# Shaping a minibinder against a MarR family regulator

A tyrosine near the N-terminus, with a flat ring and a polar tip, stands out among the leucines and phenylalanines of this largely helical site. The target is a MarR family DNA-binding transcriptional regulator from Bacillales, and the binder is a 63-residue miniprotein that meets it with two helices.

Target sequence: MRLTKLNKVYLDVIAQELAACGMTVPQMFVLGPVMQGRRTIGEISRMIDLSYSTVSGIVDRLERNGFVERTRDHLDRRMVWVELVGSVEAIQNRIPFMRGEYFPELFSSMEASEVERASESLALLTRHLEVRQQSFPKKGGSNAR

Starting binder: GLKDYIFLAEVLEVNVEQNEKMVAKHGTPRNKRMLKLARARYELAKAILKIEIAKWKREHGLN

Co-folded model of the target and the binder:
């Protein structure tokens, strides 16, 4: 329960930051791949497992808000590229949690001992979850017994 | 659902990257502690995501 609440609160903070700049979580799912390089809508659709029409609609909103633009391919005019408007850095600066100081500042009020205790507690939980994951063997999850 | 866990992991990767850059610019003990925290959070999110992927695969008859 506490891990689920931690995840939810963290995602809610990020969603609030996105909403403040007029963006949604699905829009970030589409924008992320494009920040790594130009993509076709088909490529984005496969990468994030959303339909072509859903991705196209999200791209419409990102284009309207000046994050991306559509370009037809010179050789195959049915192919539509999605590219950033401007540099990756310029786009990152428009998105609060992608600005380079955002996360370093988020917990700036924590004392050194609190940071160390939190880090140790998270590592402990991770270790115990990894033990549980081994009870579901990745390769041993076969159909034969 | 599963997309929430994927998004969380991606956000926490950005957190790690920002803290790595901060340490590279200003390698203070405080910035190194914040990087350690960022990494610990990210590793936990990845561990949870692996469990959720395994659950999803089992529910859908995948291995």
């Amino acid at each position: 329960m506490r891990l689920t609440k931690l995840n939810k609160v963290y995602l809610d903070v990020i969603a609030q930051e996105l909403a403040a700049c007029g963006m949604t979580v699905p829009q970030m799912f589409v924008l992320g791949p494009v920040m790594q390089g130009r993509r076709t809508i088909g490529e984005i659709s496969r990468m994030i497992d959303l339909s072509y029409s859903t991705v196209s609609g999200i791209v419409d909103r990102l284009e309207r808000n000046g994050f991306v633009e559509r370009t037809r391919d010179h050789l195959d005019r049915r192919m539509v590229w999605v590219e950033l408007v401007g540099s990756v850095e310029a786009i990152q600066n428009r998105i609060p949690f992608m600005r380079g100081e955002y996360f370093p500042e988020l917990f700036s009020s924590m004392e050194a001992s609190e940071v160390e205790r939190a880090s140790e507690s998270l590592a402990l939980l991770t270790r115990h979850l990894e033990v549980r994951q081994q009870s579901f063997p990745k390769k041993g999850g076969s159909n034969a017994r | 659902g599963l997309k929430d866990y994927i998004f969380l992991a991606e956000v926490l990767e950005v957190n790690v990257e920002q803290n790595e850059k901060m340490v590279a610019k200003h390698g203070t003990p405080r910035n190194k502690r914040m990087l350690k925290l960022a990494r610990a959070r990210y590793e936990l999110a990845k561990a949870i995501l692996k469990i959720e992927i395994a659950k999803w695969k089992r529910e859908h008859g995948l291995n």

All structures and outcomes here are computed rather than measured, so real binding may differ. Each variant is one binder edit made to the baseline, meaning the best design so far, and is compared with it.

## Helix 1 at the target's loop

Q18F is predicted to weaken binding, so the starting design remains the baseline. The glutamine hydrogen bonds to the target backbone at F97, M98, R99 and F103, and rests against G100, F103 and P104. With phenylalanine, the binder cannot be placed reliably. The ring is unable to make those hydrogen bonds, which is a plausible cause.

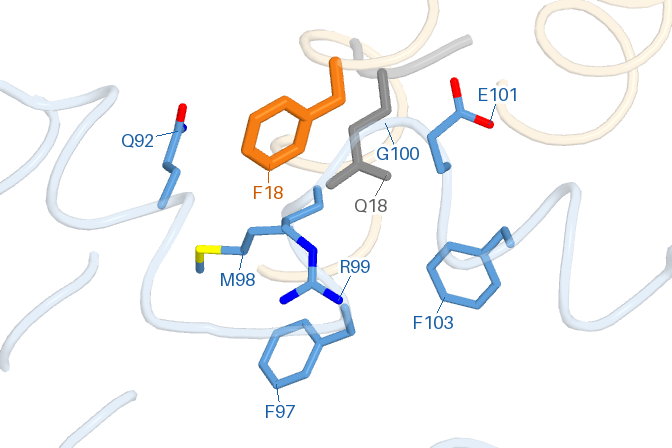
Q18F beside target F97, M98, R99, G100 and F103, with the old side chain in gray, the new one in orange and target residues in blue. Each close-up shows one of several predicted models, with close polar atoms joined by dashes; a bond that most other predictions lack is treated as absent in the text.

## Helix 2 along the target's C-terminal helix

E43Y is predicted to leave binding about the same and is not kept. The glutamate only grazes target T126, and the tyrosine does no more. This position seems to lie at the rim, where an aromatic ring finds little to cover.

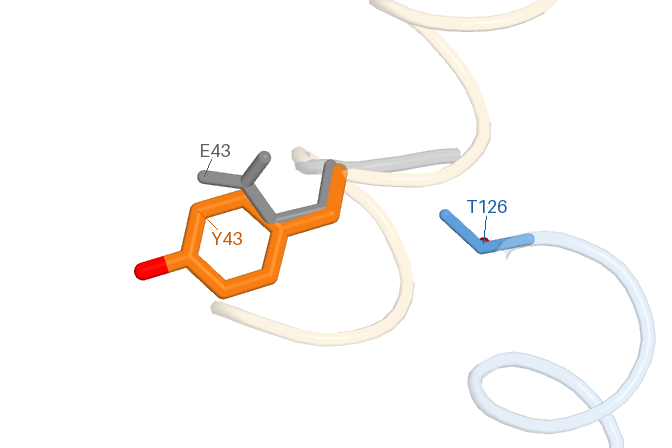
E43Y next to target T126.

L44P is predicted to destabilize the complex severely. The leucine lies against target L125 and T126, and its backbone hydrogen bonds to T126. The variant yields no trustworthy arrangement to inspect, but proline lacks a backbone NH and tends to kink helices. It probably distorts helix 2 as well as removing a hydrophobic contact, and leucine stays.

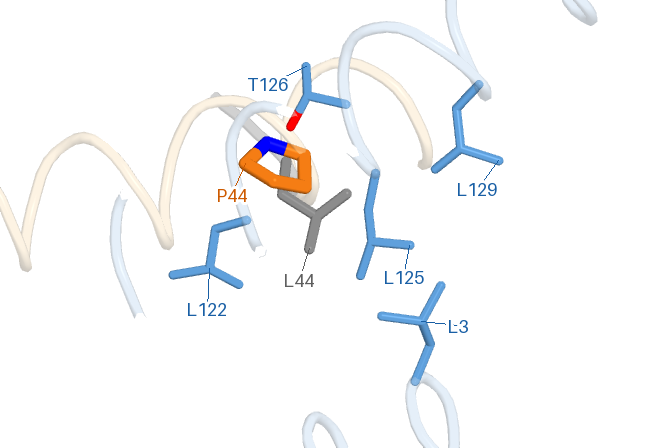
L44P laid onto the baseline's pose, near target L122, L125, T126 and L129.

With A47S, the design is predicted to bind worse, and the edit is dropped. The alanine makes only glancing contact with target T126, L129 and E130. Serine sits against L129 and hydrogen bonds to E130, while binder I6 picks up target F29. These gains do not explain the loss, though serine's lower preference for helices may contribute.

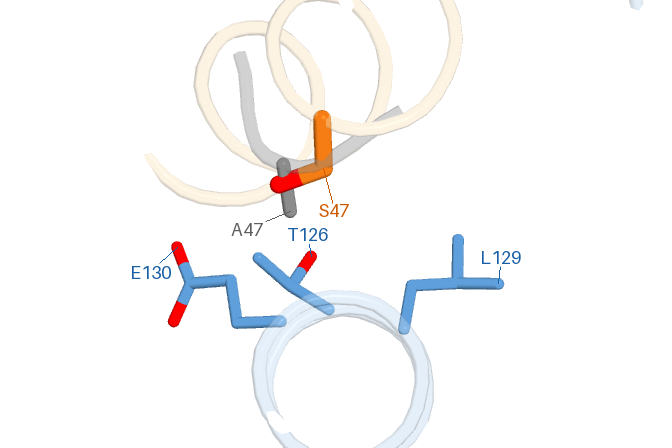
A47S with target T126, L129 and E130.

A40E is predicted to weaken binding greatly and is discarded. The alanine's methyl group fits against target S119 and L122, whereas the glutamate variant has no dependable docked position. The helices probably approach too closely here for a long side chain, particularly one whose charge would be partly buried.

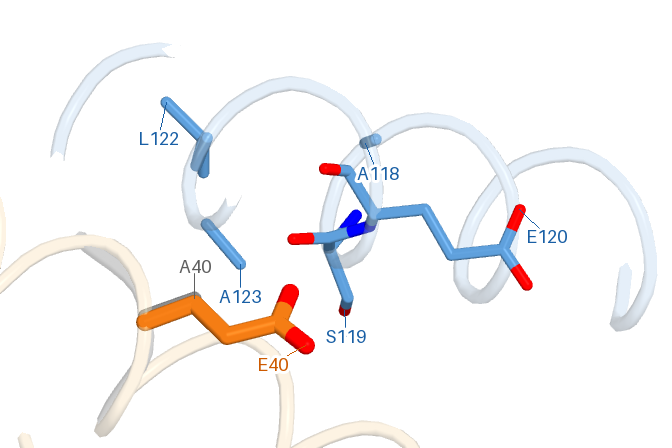
A40E laid onto the baseline's pose, facing target S119, E120, L122 and A123.

A40L is also predicted to bind far worse. Again, the alanine's fit against target S119 and L122 gives way to an uncertain placement of the binder. Leucine is uncharged and forms helices readily, so charge alone cannot account for both results. Lack of room is the likelier shared cause, and A40 stays.

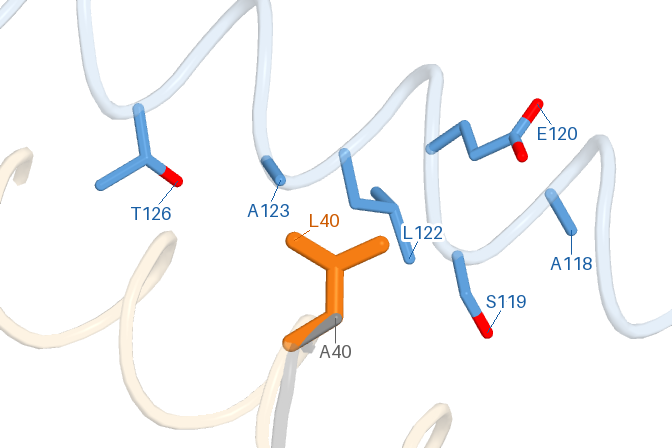
A40L laid onto the baseline's pose, facing target S119, L122, A123 and T126.

E43I makes no appreciable difference to predicted binding, and the baseline is unchanged. Isoleucine meets target T126 more fully than glutamate does, but the backbone hydrogen bond from binder L44 to T126 disappears. The two changes may cancel or, as the tyrosine variant also suggests, this side chain may simply matter little.

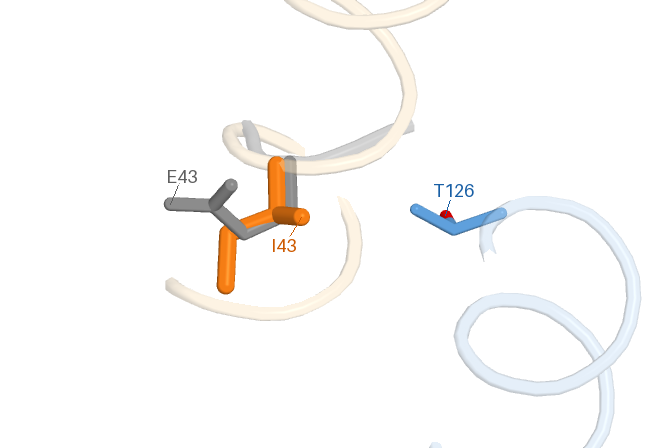
E43I next to target T126.

## The aromatic patch and the neighbouring loop

N15H is predicted to strengthen binding greatly and becomes the baseline. On helix 1, the asparagine contacts only target F103. Histidine keeps that contact, adds the rings of target Y10 and Y102, and hydrogen bonds to both Y10 and the backbone of target F97. Binder D4 also comes against target L11. The larger polar side chain appears to span a gap that asparagine cannot, linking the target's N-terminal helix to the aromatic patch.

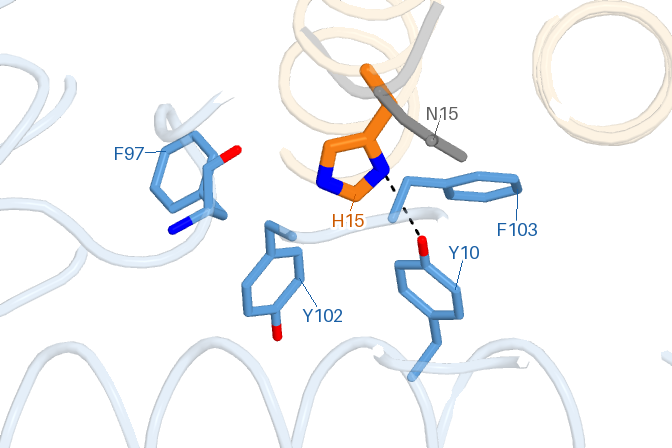
N15H among target Y10, F97, Y102 and F103.

A38L, made on the H15 baseline, is predicted to destabilize the complex and is not kept. Either side chain at this helix 2 position touches target F103. With leucine, however, binder H15 loses target F103, binder Q18 loses target G100, and binder N19 loses target P104. The extra bulk seems to nudge helix 1 away without reaching any new partner itself.

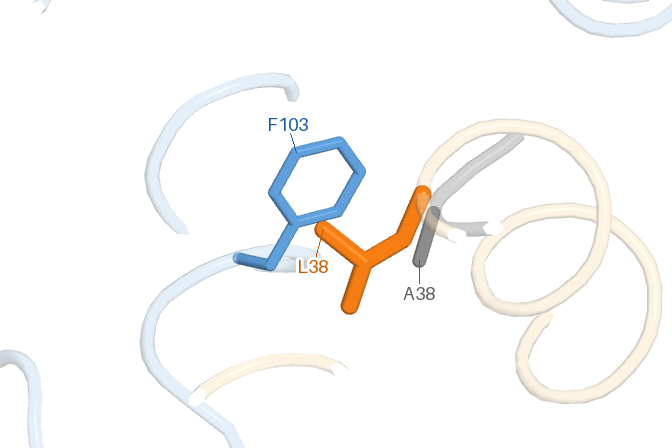
A38L beside target F103.

Q18F, now alongside H15, is predicted to bind much worse. In this baseline the glutamine simply rests on target G100, and so does the phenylalanine. The losses appear elsewhere on helix 1, where binder F7 parts from target I14 and binder N19 from target P104. The rigid ring may shift how the helix sits. Glutamine is favored in both backgrounds and remains.

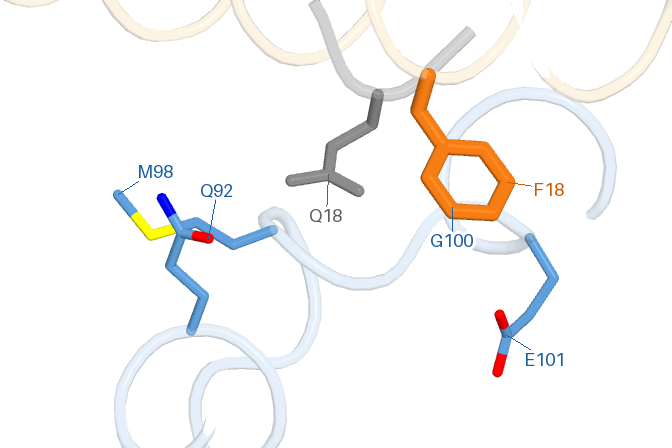
Q18F near target Q92, M98, G100 and E101.

V11L is predicted to weaken binding, so valine is retained. The valine nestles against target I14 and F97, and leucine keeps both while also reaching target M98. The contacts offer no clear reason for the decline. Perhaps the compact, branched valine matches the shape of this hydrophobic spot more closely.

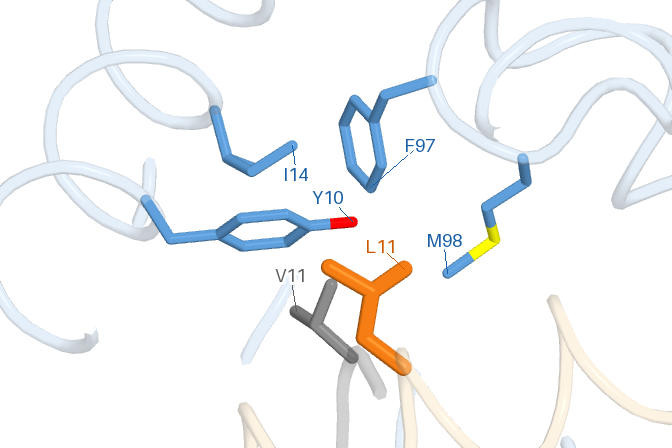
V11L among target Y10, I14, F97 and M98.

M22K is predicted to destabilize the complex sharply and is dropped. Methionine lies across target G100, E101 and P104. Lysine trades that packing for a salt bridge to E101, while binder V11 loses target I14 and binder N19 loses target P104. A charge pair that competes with water is probably poor compensation for the nonpolar contact given up.

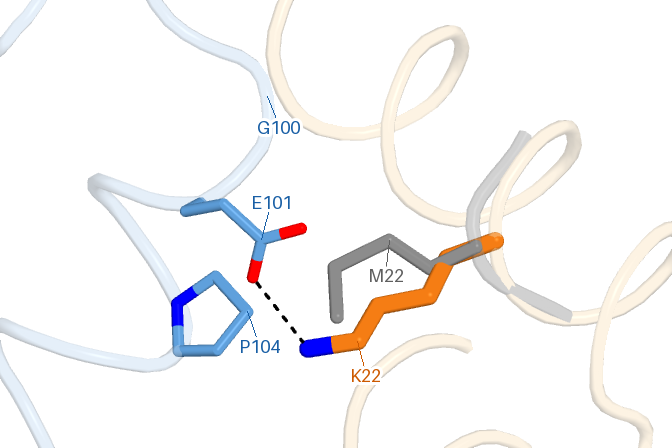
M22K with target G100, E101 and P104.

## Facing the target's N-terminal helices

With R41Y, the design is predicted to bind better, and the edit joins H15 in the baseline. The arginine on helix 2 touches target L6 and L122 and hydrogen bonds to target N7. Tyrosine preserves all of this and adds contact with target Y10, although binder D4 no longer meets target L11. A ring with a hydroxyl plausibly suits these mostly nonpolar surroundings, since it keeps the hydrogen bond without bringing a charge.

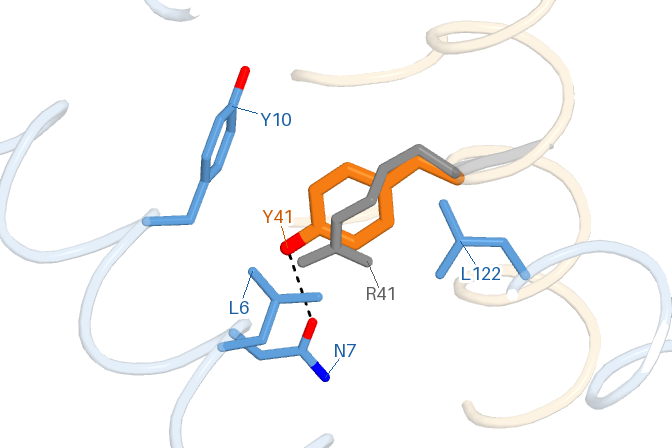
R41Y among target L6, N7, Y10 and L122.

F7I is predicted to weaken binding and is not carried forward. The phenylalanine on helix 1 fills a hydrophobic pocket made of target L11, I14, V25, M28 and F29. Isoleucine reaches only F29, and binder K50 also loses target Q133. Being hydrophobic is apparently not enough here, as the pocket seems to need the ring's length and breadth.

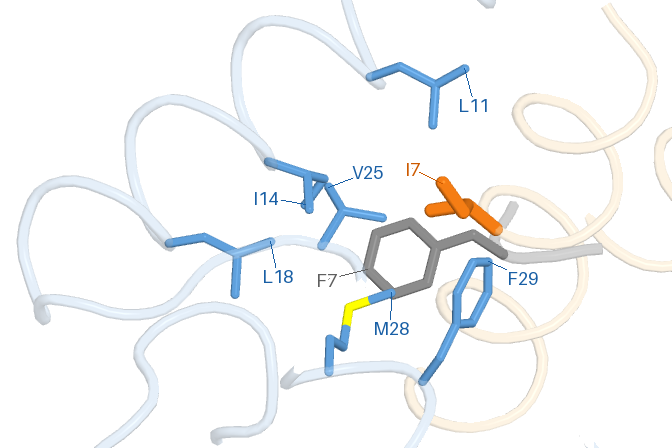
F7I with target L11, I14, L18, V25, M28 and F29.

H15Q is predicted to stabilize the complex, giving a baseline with Q15 and Y41. Histidine contacts target Y10, F97, Y102 and F103, with hydrogen bonds to Y10 and the F97 backbone. Glutamine retains just the Y10 hydrogen bond and the F103 contact. Both residues reach Y10, unlike the original asparagine, which may be why both improve on it. The contacts do not show why glutamine comes out ahead, though its flexibility might allow a less strained fit.

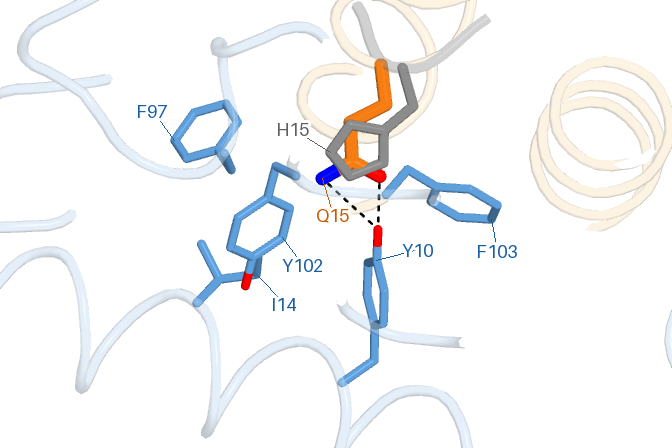
H15Q among target Y10, I14, F97, Y102 and F103.

## The middle of helix 1

V14I leaves predicted binding essentially unchanged and is not adopted. Both side chains lean on target M98. Binder Q15 gains contact with target Y102, while binder Y41 loses target L122. There seems to be room for the extra carbon, but no net benefit from it.

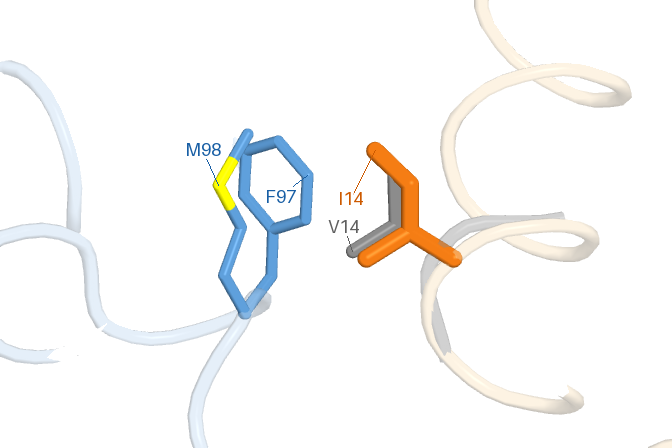
V14I beside target F97 and M98.

The N19F variant is predicted to bind about as well as the baseline, which stays in place. Asparagine touches target P104, and phenylalanine covers target F103 as well. Binder Q15 trades F103 for contact with target F97 and a hydrogen bond to its backbone. Binder R30 gains a hydrogen bond to the backbone of target F107, while binder L37 loses contact with that residue. The ring appears to redistribute contacts without improving the overall fit.

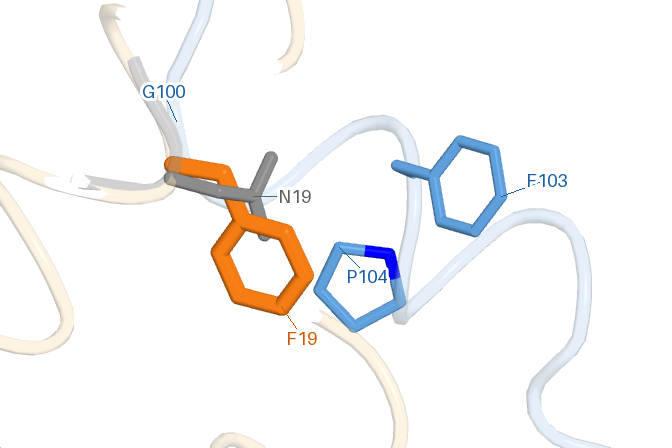
N19F near target G100, F103 and P104.

V11D is predicted to bind worse and is set aside. In this baseline the valine sits among target Y10, I14 and F97. Aspartate still touches Y10 and I14 and forms a hydrogen bond to Y10, but it loses F97. Binder Q15 gives up its own bond to Y10 and bonds to the F97 backbone instead. Farther off, binder F7 loses target V25, binder L37 loses its packing against target S119, and binder E43 comes near the like charge of target E130. Placing a carboxylate in a hydrophobic spot probably costs more than the new hydrogen bond returns.

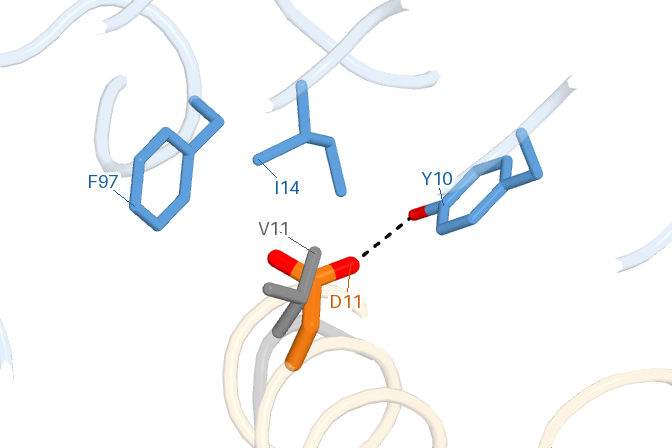
V11D among target Y10, I14 and F97.

## The resulting complex

The best design overall is N15Q+R41Y relative to the start, with position 15 reached by way of histidine. It is predicted to bind far better than the starting binder, and its interface is modelled with confidence.

Final binder: GLKDYIFLAEVLEVQVEQNEKMVAKHGTPRNKRMLKLARAYYELAKAILKIEIAKWKREHGLN

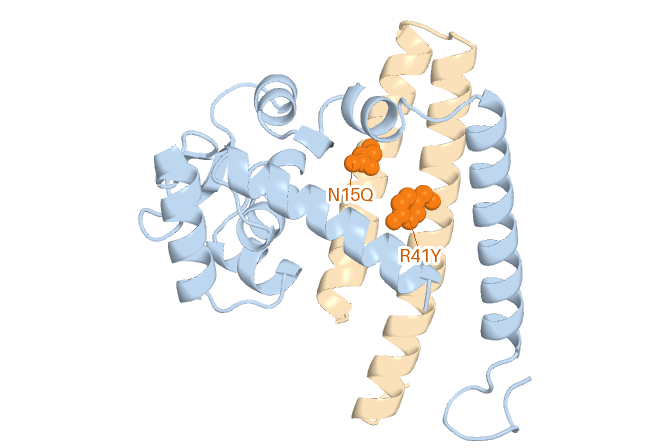
The whole final complex, with the target in pale blue, the binder in pale orange and the side chains changed by N15Q+R41Y as orange spheres.

## What this target wants from a binder

The predictions favor a hydrophobic face on two helices, with target Y10 engaged from both. Binder position 15 does best with a polar side chain long enough to hydrogen bond to Y10, with glutamine ahead of histidine and both well ahead of asparagine. At binder position 41, tyrosine is favored over arginine, lying against target L6, Y10 and L122 while keeping the hydrogen bond to target N7.

On helix 1, the predictions favor a large aromatic at position 7 for the pocket around target M28 and F29, and a compact valine at 11. Beside the target's loop, they prefer glutamine to phenylalanine at 18 and methionine to lysine at 22. On helix 2, they favor leucine at 44 and alanine at 38, 47 and especially 40. Binder M34 and L37 cover the hydrophobic surface around target F107 and V115, and binder K36 forms a salt bridge with target E116, though no variant tests those positions. Binder positions 14, 19 and 43 tolerate the edits tried without gaining from them.

The predictions argue against added bulk where the binder's alanines approach the target, proline within helix 2, and charges in place of nonpolar packing. An extra hydrogen bond, salt bridge or contact does not by itself mean stronger predicted binding, so each needs weighing against what the rest of the interface loses.